Designing a nanobody against a four helix bundle protein

The target is a four helix bundle protein from unclassified Candidatus Omnitrophota: MPIYPDRRGFFKKTRFSVKKPIRSFRDLEVYQRTARLATEIYSKIMPVLEGKNCPVKDKLTEIALFIPSSIAVAHSRRFEGKEELKIMEEILEACNKAVVYLEQIRDIFAQELDRVLCEDLIKRYIYARRKIFNLYKAWLRFGQEHALNK

The starting binder is a 125-residue nanobody: QVQLQESGGGLVQPGGSLRLSCAASGFTSSIAVMGWFRQAPGKEREFVAASLRSLGSTNYADSVKGRFTISTDNAKNTVYLQMNSLNSGDTAVYYCAAIVLRGDSDDDPELKFYWGQGTQVTVSS

This is the structural model for those sequences.
Amino acid sequence: MPIYPDRRGFFKKTRFSVKKPIRSFRDLEVYQRTARLATEIYSKIMPVLEGKNCPVKDKLTEIALFIPSSIAVAHSRRFEGKEELKIMEEILEACNKAVVYLEQIRDIFAQELDRVLCEDLIKRYIYARRKIFNLYKAWLRFGQEHALNK
Amino acid sequence: QVQLQESGGGLVQPGGSLRLSCAASGFTSSIAVMGWFRQAPGKEREFVAASLRSLGSTNYADSVKGRFTISTDNAKNTVYLQMNSLNSGDTAVYYCAAIVLRGDSDDDPELKFYWGQGTQVTVSS
């Protein structure tokens, strides 16, 4: 077990990482990343926007929650091919909207918000979208195509 | 640079079971999908089953749903096909296949298909 900061200072045997089995949507990397993004938006962005006239604020809140919840829904449908792919498309669209809303907030509230924070959140949504898109394309192609694999 | 090695084929009676394995080696961290195709004599290669590694998703051809189960051991980069209730229509060479994601394009990744050499499954009485 590896030694980590659990304050007892013990060292467990070291082992090379074995990827954890997927037993719950909580084990999915894309869920973990987007759930953290939603948390950071609530804790770091929304307080700064409190009391301001910002219609994009409500849209960003909605989309930030939609993405991880929809990943969990897609996971529940992981044995229902076309339904999972359809939800993945909605998640990809939502990631794009999150980026647009964050860019608008970054620019409109440049005096109130840390630009570095906004850019970090934007880059992480772009990364999450890229990961989901790559999986979506691979899944779509594998499911459609003995004819395309020549 | 992915290599796929199938095993577990053989001769089995109708109603019997077999378990196929496919071990991947090489640059396996970029494998997104692993699965199985089959080709019966005189027929075109057809899809059997697939697993999307990072999400745990699975898909099956209609002809094998309920009889075949795909599973994975990501620690060993291995995909399995449990085949139950076999009938003569399942006689074929079974090929492992994988899609590898390559490149650093944000919107249009390079997809590369890799194939194993195949393992024979024969269902006869």

The site is largely helical. Target A138, W139 and F142 meet nonpolar binder side chains, CDR2 reaches target L28, R78 and L135, and three CDR3 aspartates pair with target R129, R130 and K137. Numbering runs sequentially along each chain. All structures and binding effects here come from computation, not experiment. Each variant is compared with the parent, the best design up to that point.

1. Problem: What follows from S to G at position 54 and T to A at position 58, both in CDR2? Solution: The variant is predicted to bind more weakly. Position 54 still only grazes the target, and A58 keeps the backbone hydrogen bond to target R78. Binder L55, however, trades target L28 and L135 for M88 and H75, and a salt bridge to target R130 disappears. Glycine may loosen the loop, though neither substitution is tested alone.

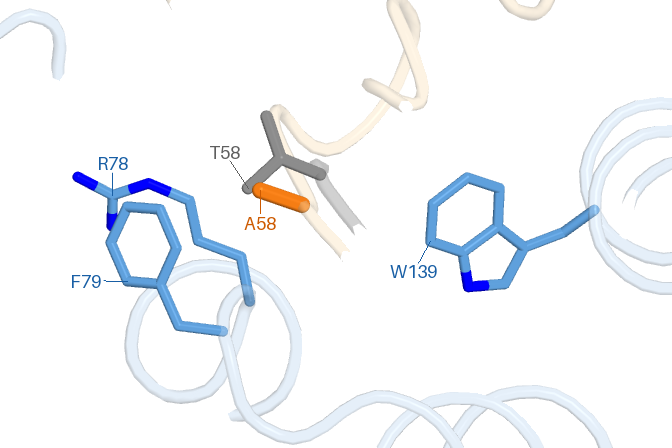
T to A at position 58 near target R78, F79 and W139, with the old side chain gray, the new one orange and target residues blue. Each close-up shows one of several predicted models, with close polar atoms joined by dashes; some don't hold up in repeat predictions, and the text doesn't count them.

2. Problem: How do S to D at position 54 and A to W at position 97 fare? Solution: They rank far lower, with no reliable pose. In the parent, the small A97 of CDR3 sits against target F142. Tryptophan may not fit there, or aspartate may be poorly suited to the nonpolar surroundings of target L135.

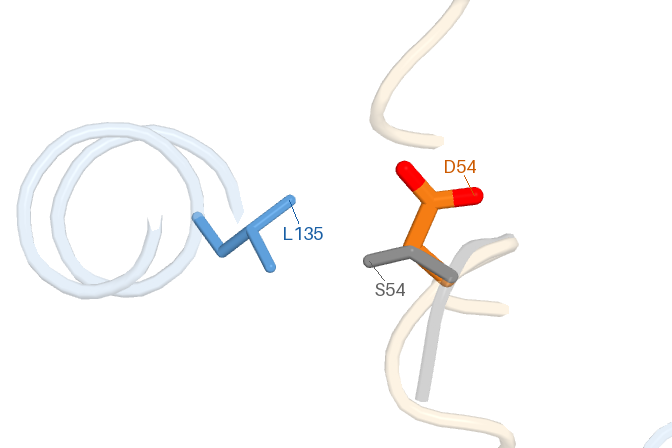
S to D at position 54, overlaid on the parent's pose, near target L135.

3. Problem: What about G to P at position 35 in CDR1, with S to R at position 57 in CDR2? Solution: This variant falls far behind in the prediction and cannot be placed confidently. Binder S57 had hydrogen-bonded to target E84 beside R78. Arginine might be repelled by R78, while proline might distort the nanobody's strand near target F142.

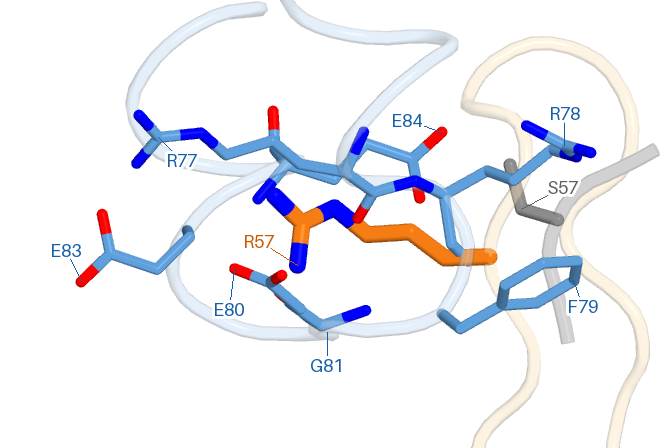
S to R at position 57, overlaid on the parent's pose, near target R78, F79 and E84.

4. Problem: What happens with G to M at position 35 and G to Q at position 56? Solution: Predicted binding is much weaker, and the pose is uncertain. Binder G35 had lightly brushed target F142, and G56 target R78 and F79. Either site may need glycine's small size or backbone freedom.

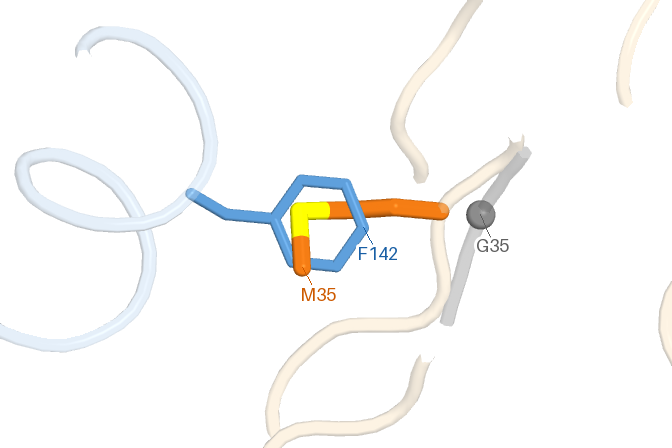
G to M at position 35, overlaid on the parent's pose, near target F142.

5. Problem: How does the binder take A to I at position 50 and S to E at position 105? Solution: It ranks far lower, again without a dependable pose. Binder A50 had rested against target W139 and F142, while S105 hardly reached target R130. Crowding by the branched isoleucine is plausible but unproven.

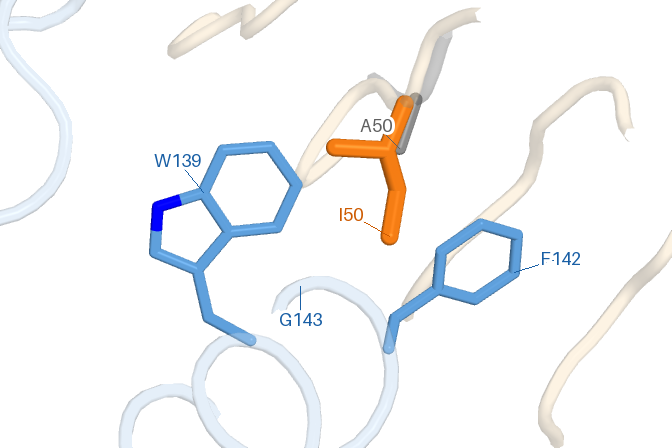
A to I at position 50, overlaid on the parent's pose, near target W139 and F142.

6. Problem: What comes of V to T at position 33 and I to Y at position 99? Solution: The pair comes out far behind, and no trustworthy pose emerges. Both original side chains lay against target A138 and F142. Added polarity at either position, or tyrosine's bulk, could disrupt this nonpolar patch.

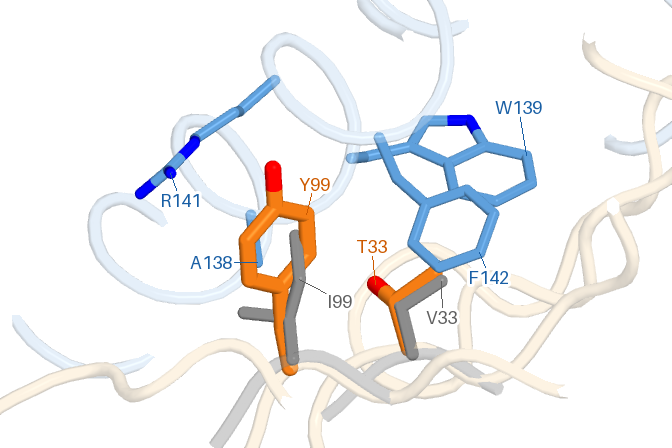
V to T at position 33 and I to Y at position 99, overlaid on the parent's pose, near target A138, W139 and F142.

7. Problem: What does P to R at position 109 in CDR3 do? Solution: It ranks about level, so the parent stays. Arginine keeps the contact with target N134, gives up F133 and adds a backbone hydrogen bond to target K137. The loss and gain may cancel.

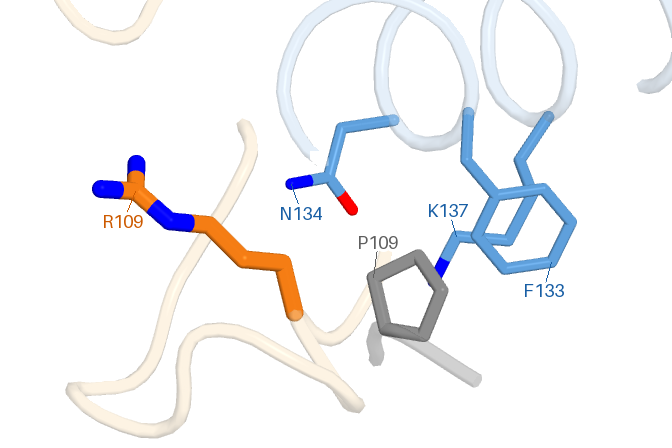
P to R at position 109 near target F133, N134 and K137.

8. Problem: What follows from A to L at position 32 in CDR1 and D to E at position 107 in CDR3? Solution: The variant is predicted to bind more tightly and becomes the parent. Alanine had only skimmed target A138, whereas leucine lies against both A138 and N134. Binder D104 gains a hydrogen bond to target N134, although positions 107 and 108 lose their salt bridges to target R129 and K137. Leucine may fill a gap, but the credit belongs to the pair.

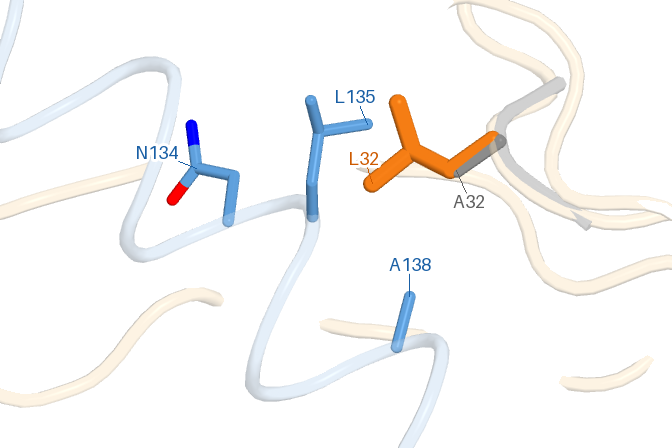
A to L at position 32 near target N134, L135 and A138.

9. Problem: How does F to Y at position 113 in CDR3 fare? Solution: It ranks higher and is carried forward. Phenylalanine had touched target R141, F142 and E145. Tyrosine keeps the F142 contact and hydrogen-bonds to the backbone of R141, suggesting that this edge of the site rewards a ring with a polar tip.

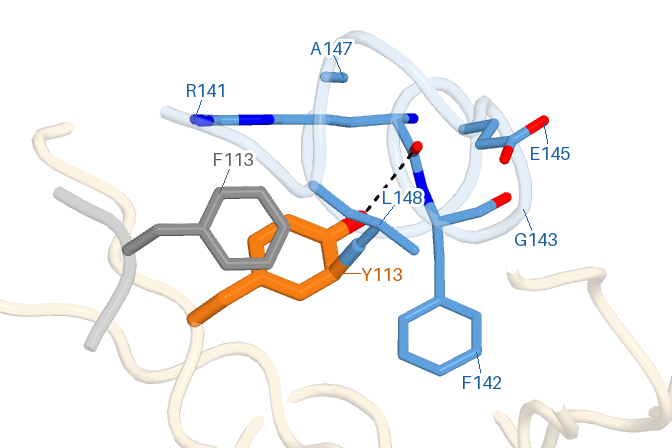
F to Y at position 113 near target R141, F142 and E145.

10. Problem: What about S to T at position 54 and L to S at position 55? Solution: Predicted binding is far weaker, with no convincing pose. Binder L55 had nestled against target L28 and L135. Small, polar serine probably cannot replace that packing, though threonine may also contribute.

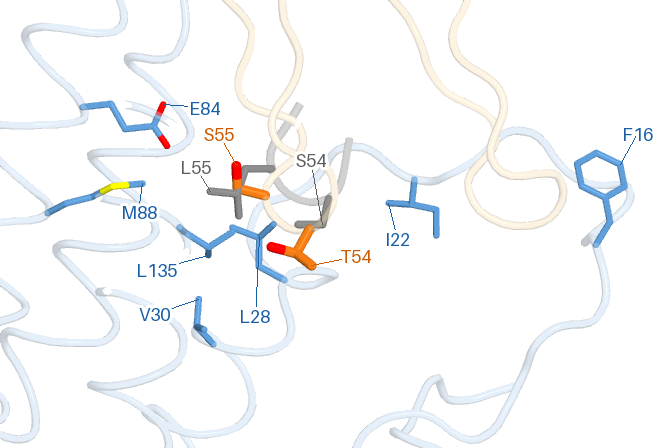
S to T at position 54 and L to S at position 55 near target L28, M88 and L135.

11. Problem: What happens with L to F at position 55 and S to F at position 57? Solution: This variant comes out ahead in the prediction and is the new parent. The pose shifts. Binder F55 leaves target L28 and settles among I71, A74, M88, I91, I132 and L135, with a backbone hydrogen bond to H75. Binder F57 loses serine's hydrogen bond to target E84 but lies against A74, R78, E84, M88 and W139. Together the rings appear to bury enough nonpolar surface to outweigh losing the backbone bond between binder T58 and target R78.

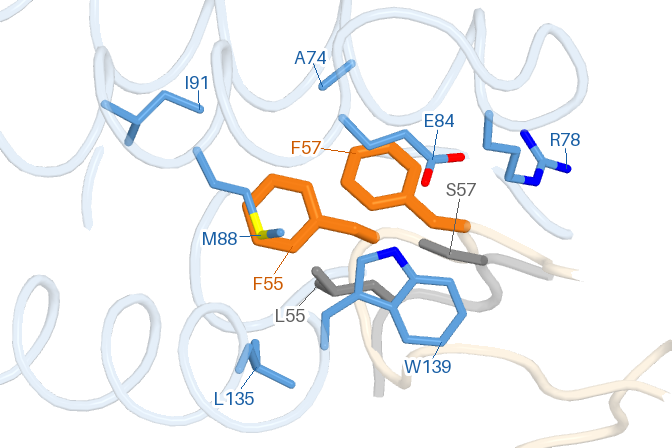
L to F at position 55 and S to F at position 57 near target A74, M88, I91 and W139.

12. Problem: What comes of R to T at position 53 and F to L at position 57? Solution: The variant ranks far lower. Binder T53 loses arginine's faint contact with target L135, and L57 misses target A74 and M88. Binder F55 also withdraws from target I91 and I132, so the two rings may support each other.

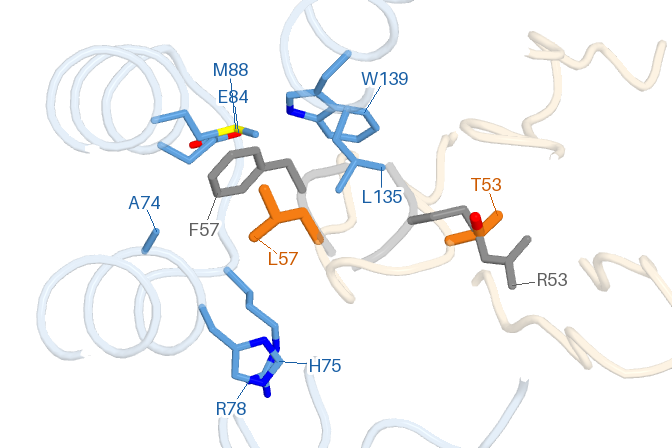
R to T at position 53 and F to L at position 57 near target A74, M88, L135 and W139.

13. Problem: How does F to L at position 57 fare alongside S to T at position 51? Solution: It is predicted to bind much more weakly. Position 51 only grazes target W139 either way, while positions 55 and 57 lose the same contacts as in variant 12. The repetition points toward leucine, without isolating it.

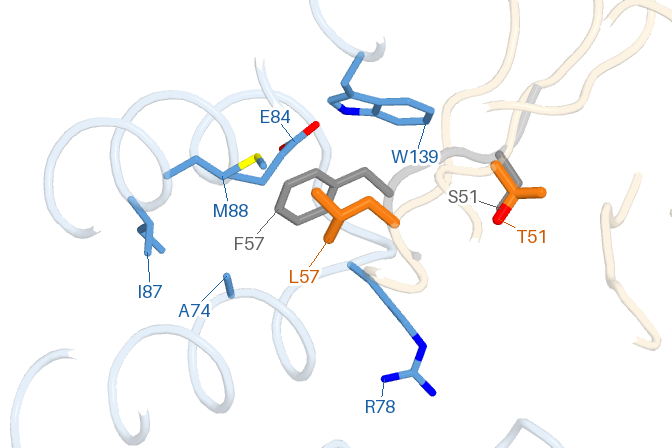
S to T at position 51 and F to L at position 57 near target A74, M88 and W139.

14. Problem: What does L to V at position 52 in CDR2 do? Solution: It drops far behind in the prediction. Valine keeps target L135 and W139 but no longer reaches M88, and binder F55 loses target I91. Leucine's extra length seems to hold this cluster together.

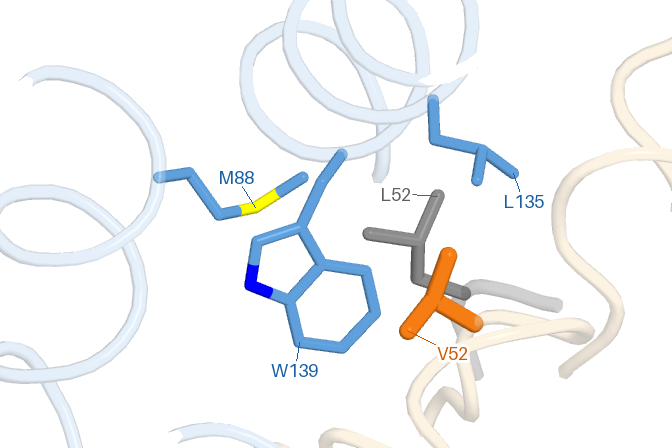
L to V at position 52 near target M88, L135 and W139.

15. Problem: What follows from A to G at position 50? Solution: The ranking is essentially unchanged, and the parent stays. Glycine makes only slight contact with target W139 and F142, so alanine's methyl group appears dispensable. Binder F47 and N59 also lose target L148, suggesting that those contacts matter little.

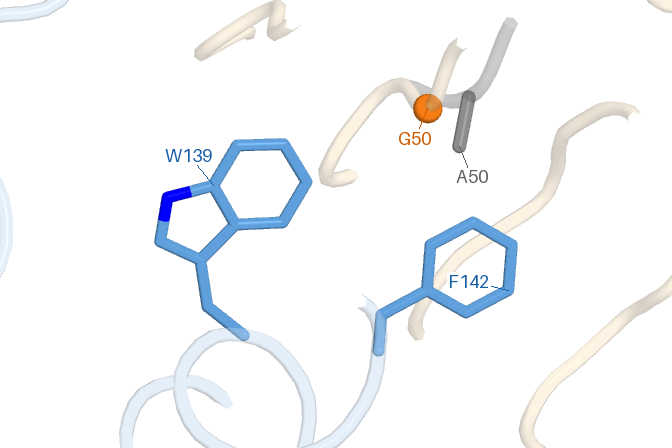
A to G at position 50 near target W139 and F142.

16. Problem: What about L to V at position 32 and S to R at position 54? Solution: These rank far lower. Valine loses target N134. Arginine leans on target L135, which serine had only brushed, while binder F55 loses target A74 and I91. Either the shorter valine or a disturbed CDR2 could be responsible.

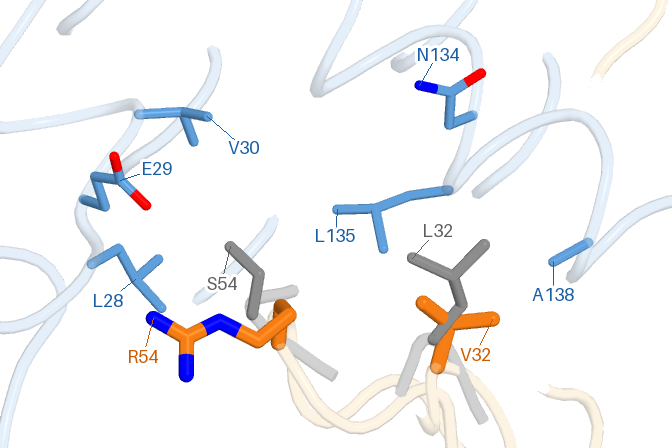
L to V at position 32 and S to R at position 54 near target N134, L135 and A138.

17. Problem: How do L to N at position 52 and N to S at position 59 fare? Solution: Much weaker binding is predicted. Binder N52 loses target M88 and S59 loses target L148, though both still touch W139. A polar amide probably suits the nonpolar surroundings of position 52 poorly.

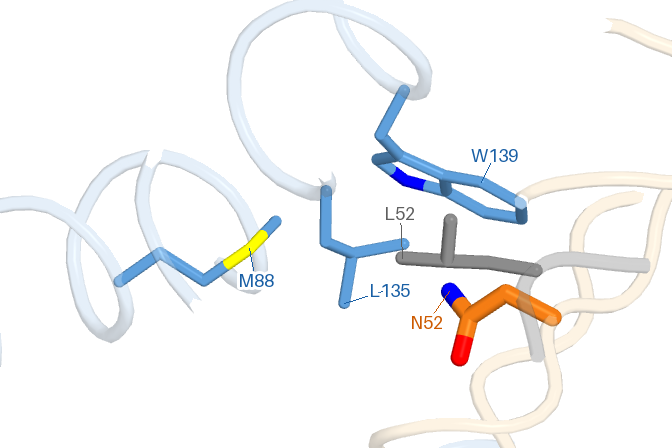
L to N at position 52 near target M88, L135 and W139.

18. Problem: What does L to N at position 52 do alone? Solution: It also comes out far behind in the prediction, so the substitution at 59 is not needed for a large loss. Asparagine, like valine, keeps target L135 and W139 but misses M88, which suggests that nonpolar reach matters here.

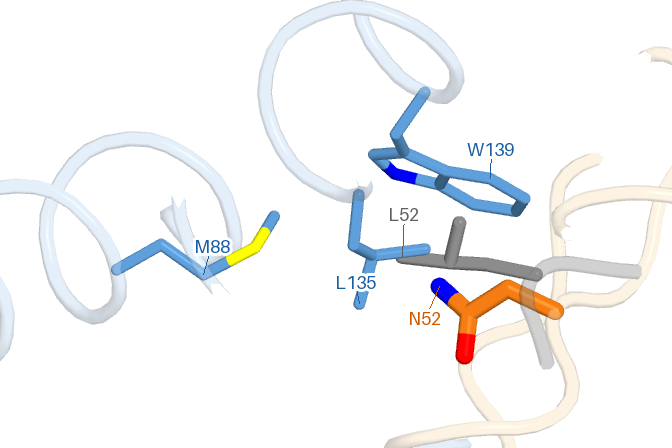
L to N at position 52 alone, near target M88, L135 and W139.

The best design is variant 11, which ranks far above the start and has a confidently predicted interface. It carries A to L at position 32, L to F at 55, S to F at 57, D to E at 107 and F to Y at 113: QVQLQESGGGLVQPGGSLRLSCAASGFTSSILVMGWFRQAPGKEREFVAASLRSFGFTNYADSVKGRFTISTDNAKNTVYLQMNSLNSGDTAVYYCAAIVLRGDSDEDPELKYYWGQGTQVTVSS

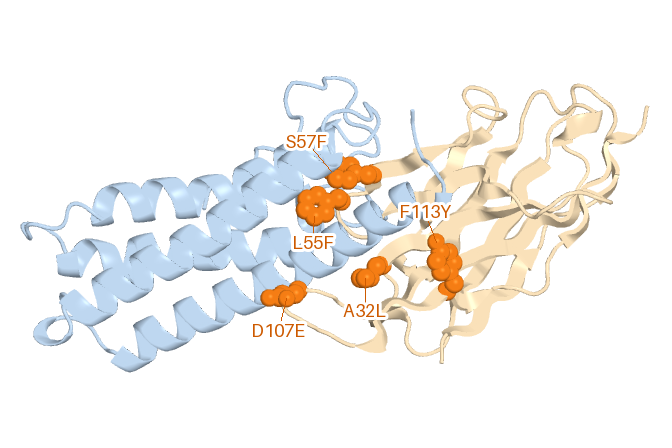
The whole final complex, with the target pale blue, the binder pale orange and side chains that differ from the start as orange spheres.

For this target, the predictions favor large nonpolar side chains in CDR2: leucine at 52 spanning target M88, L135 and W139, with phenylalanines at 55 and 57 covering the surface around target A74, M88 and I91. They also favor leucine at 32 against target N134 and A138, tested only together with E107. Position 113 prefers tyrosine, whose hydrogen bonds go to target E145 and H146 in the final model. Nonpolar binder residues surround target F142, and CDR3 aspartates pair with target R130 and R141. Glycine at 50 and arginine at 109 are tolerated without predicted gain.

The clearest thing to avoid is a shorter or polar side chain at 52. Paired substitutions also caution, less firmly, against shrinking 55 or 57, replacing S54, and adding bulk at 35, 50, 97 or 99.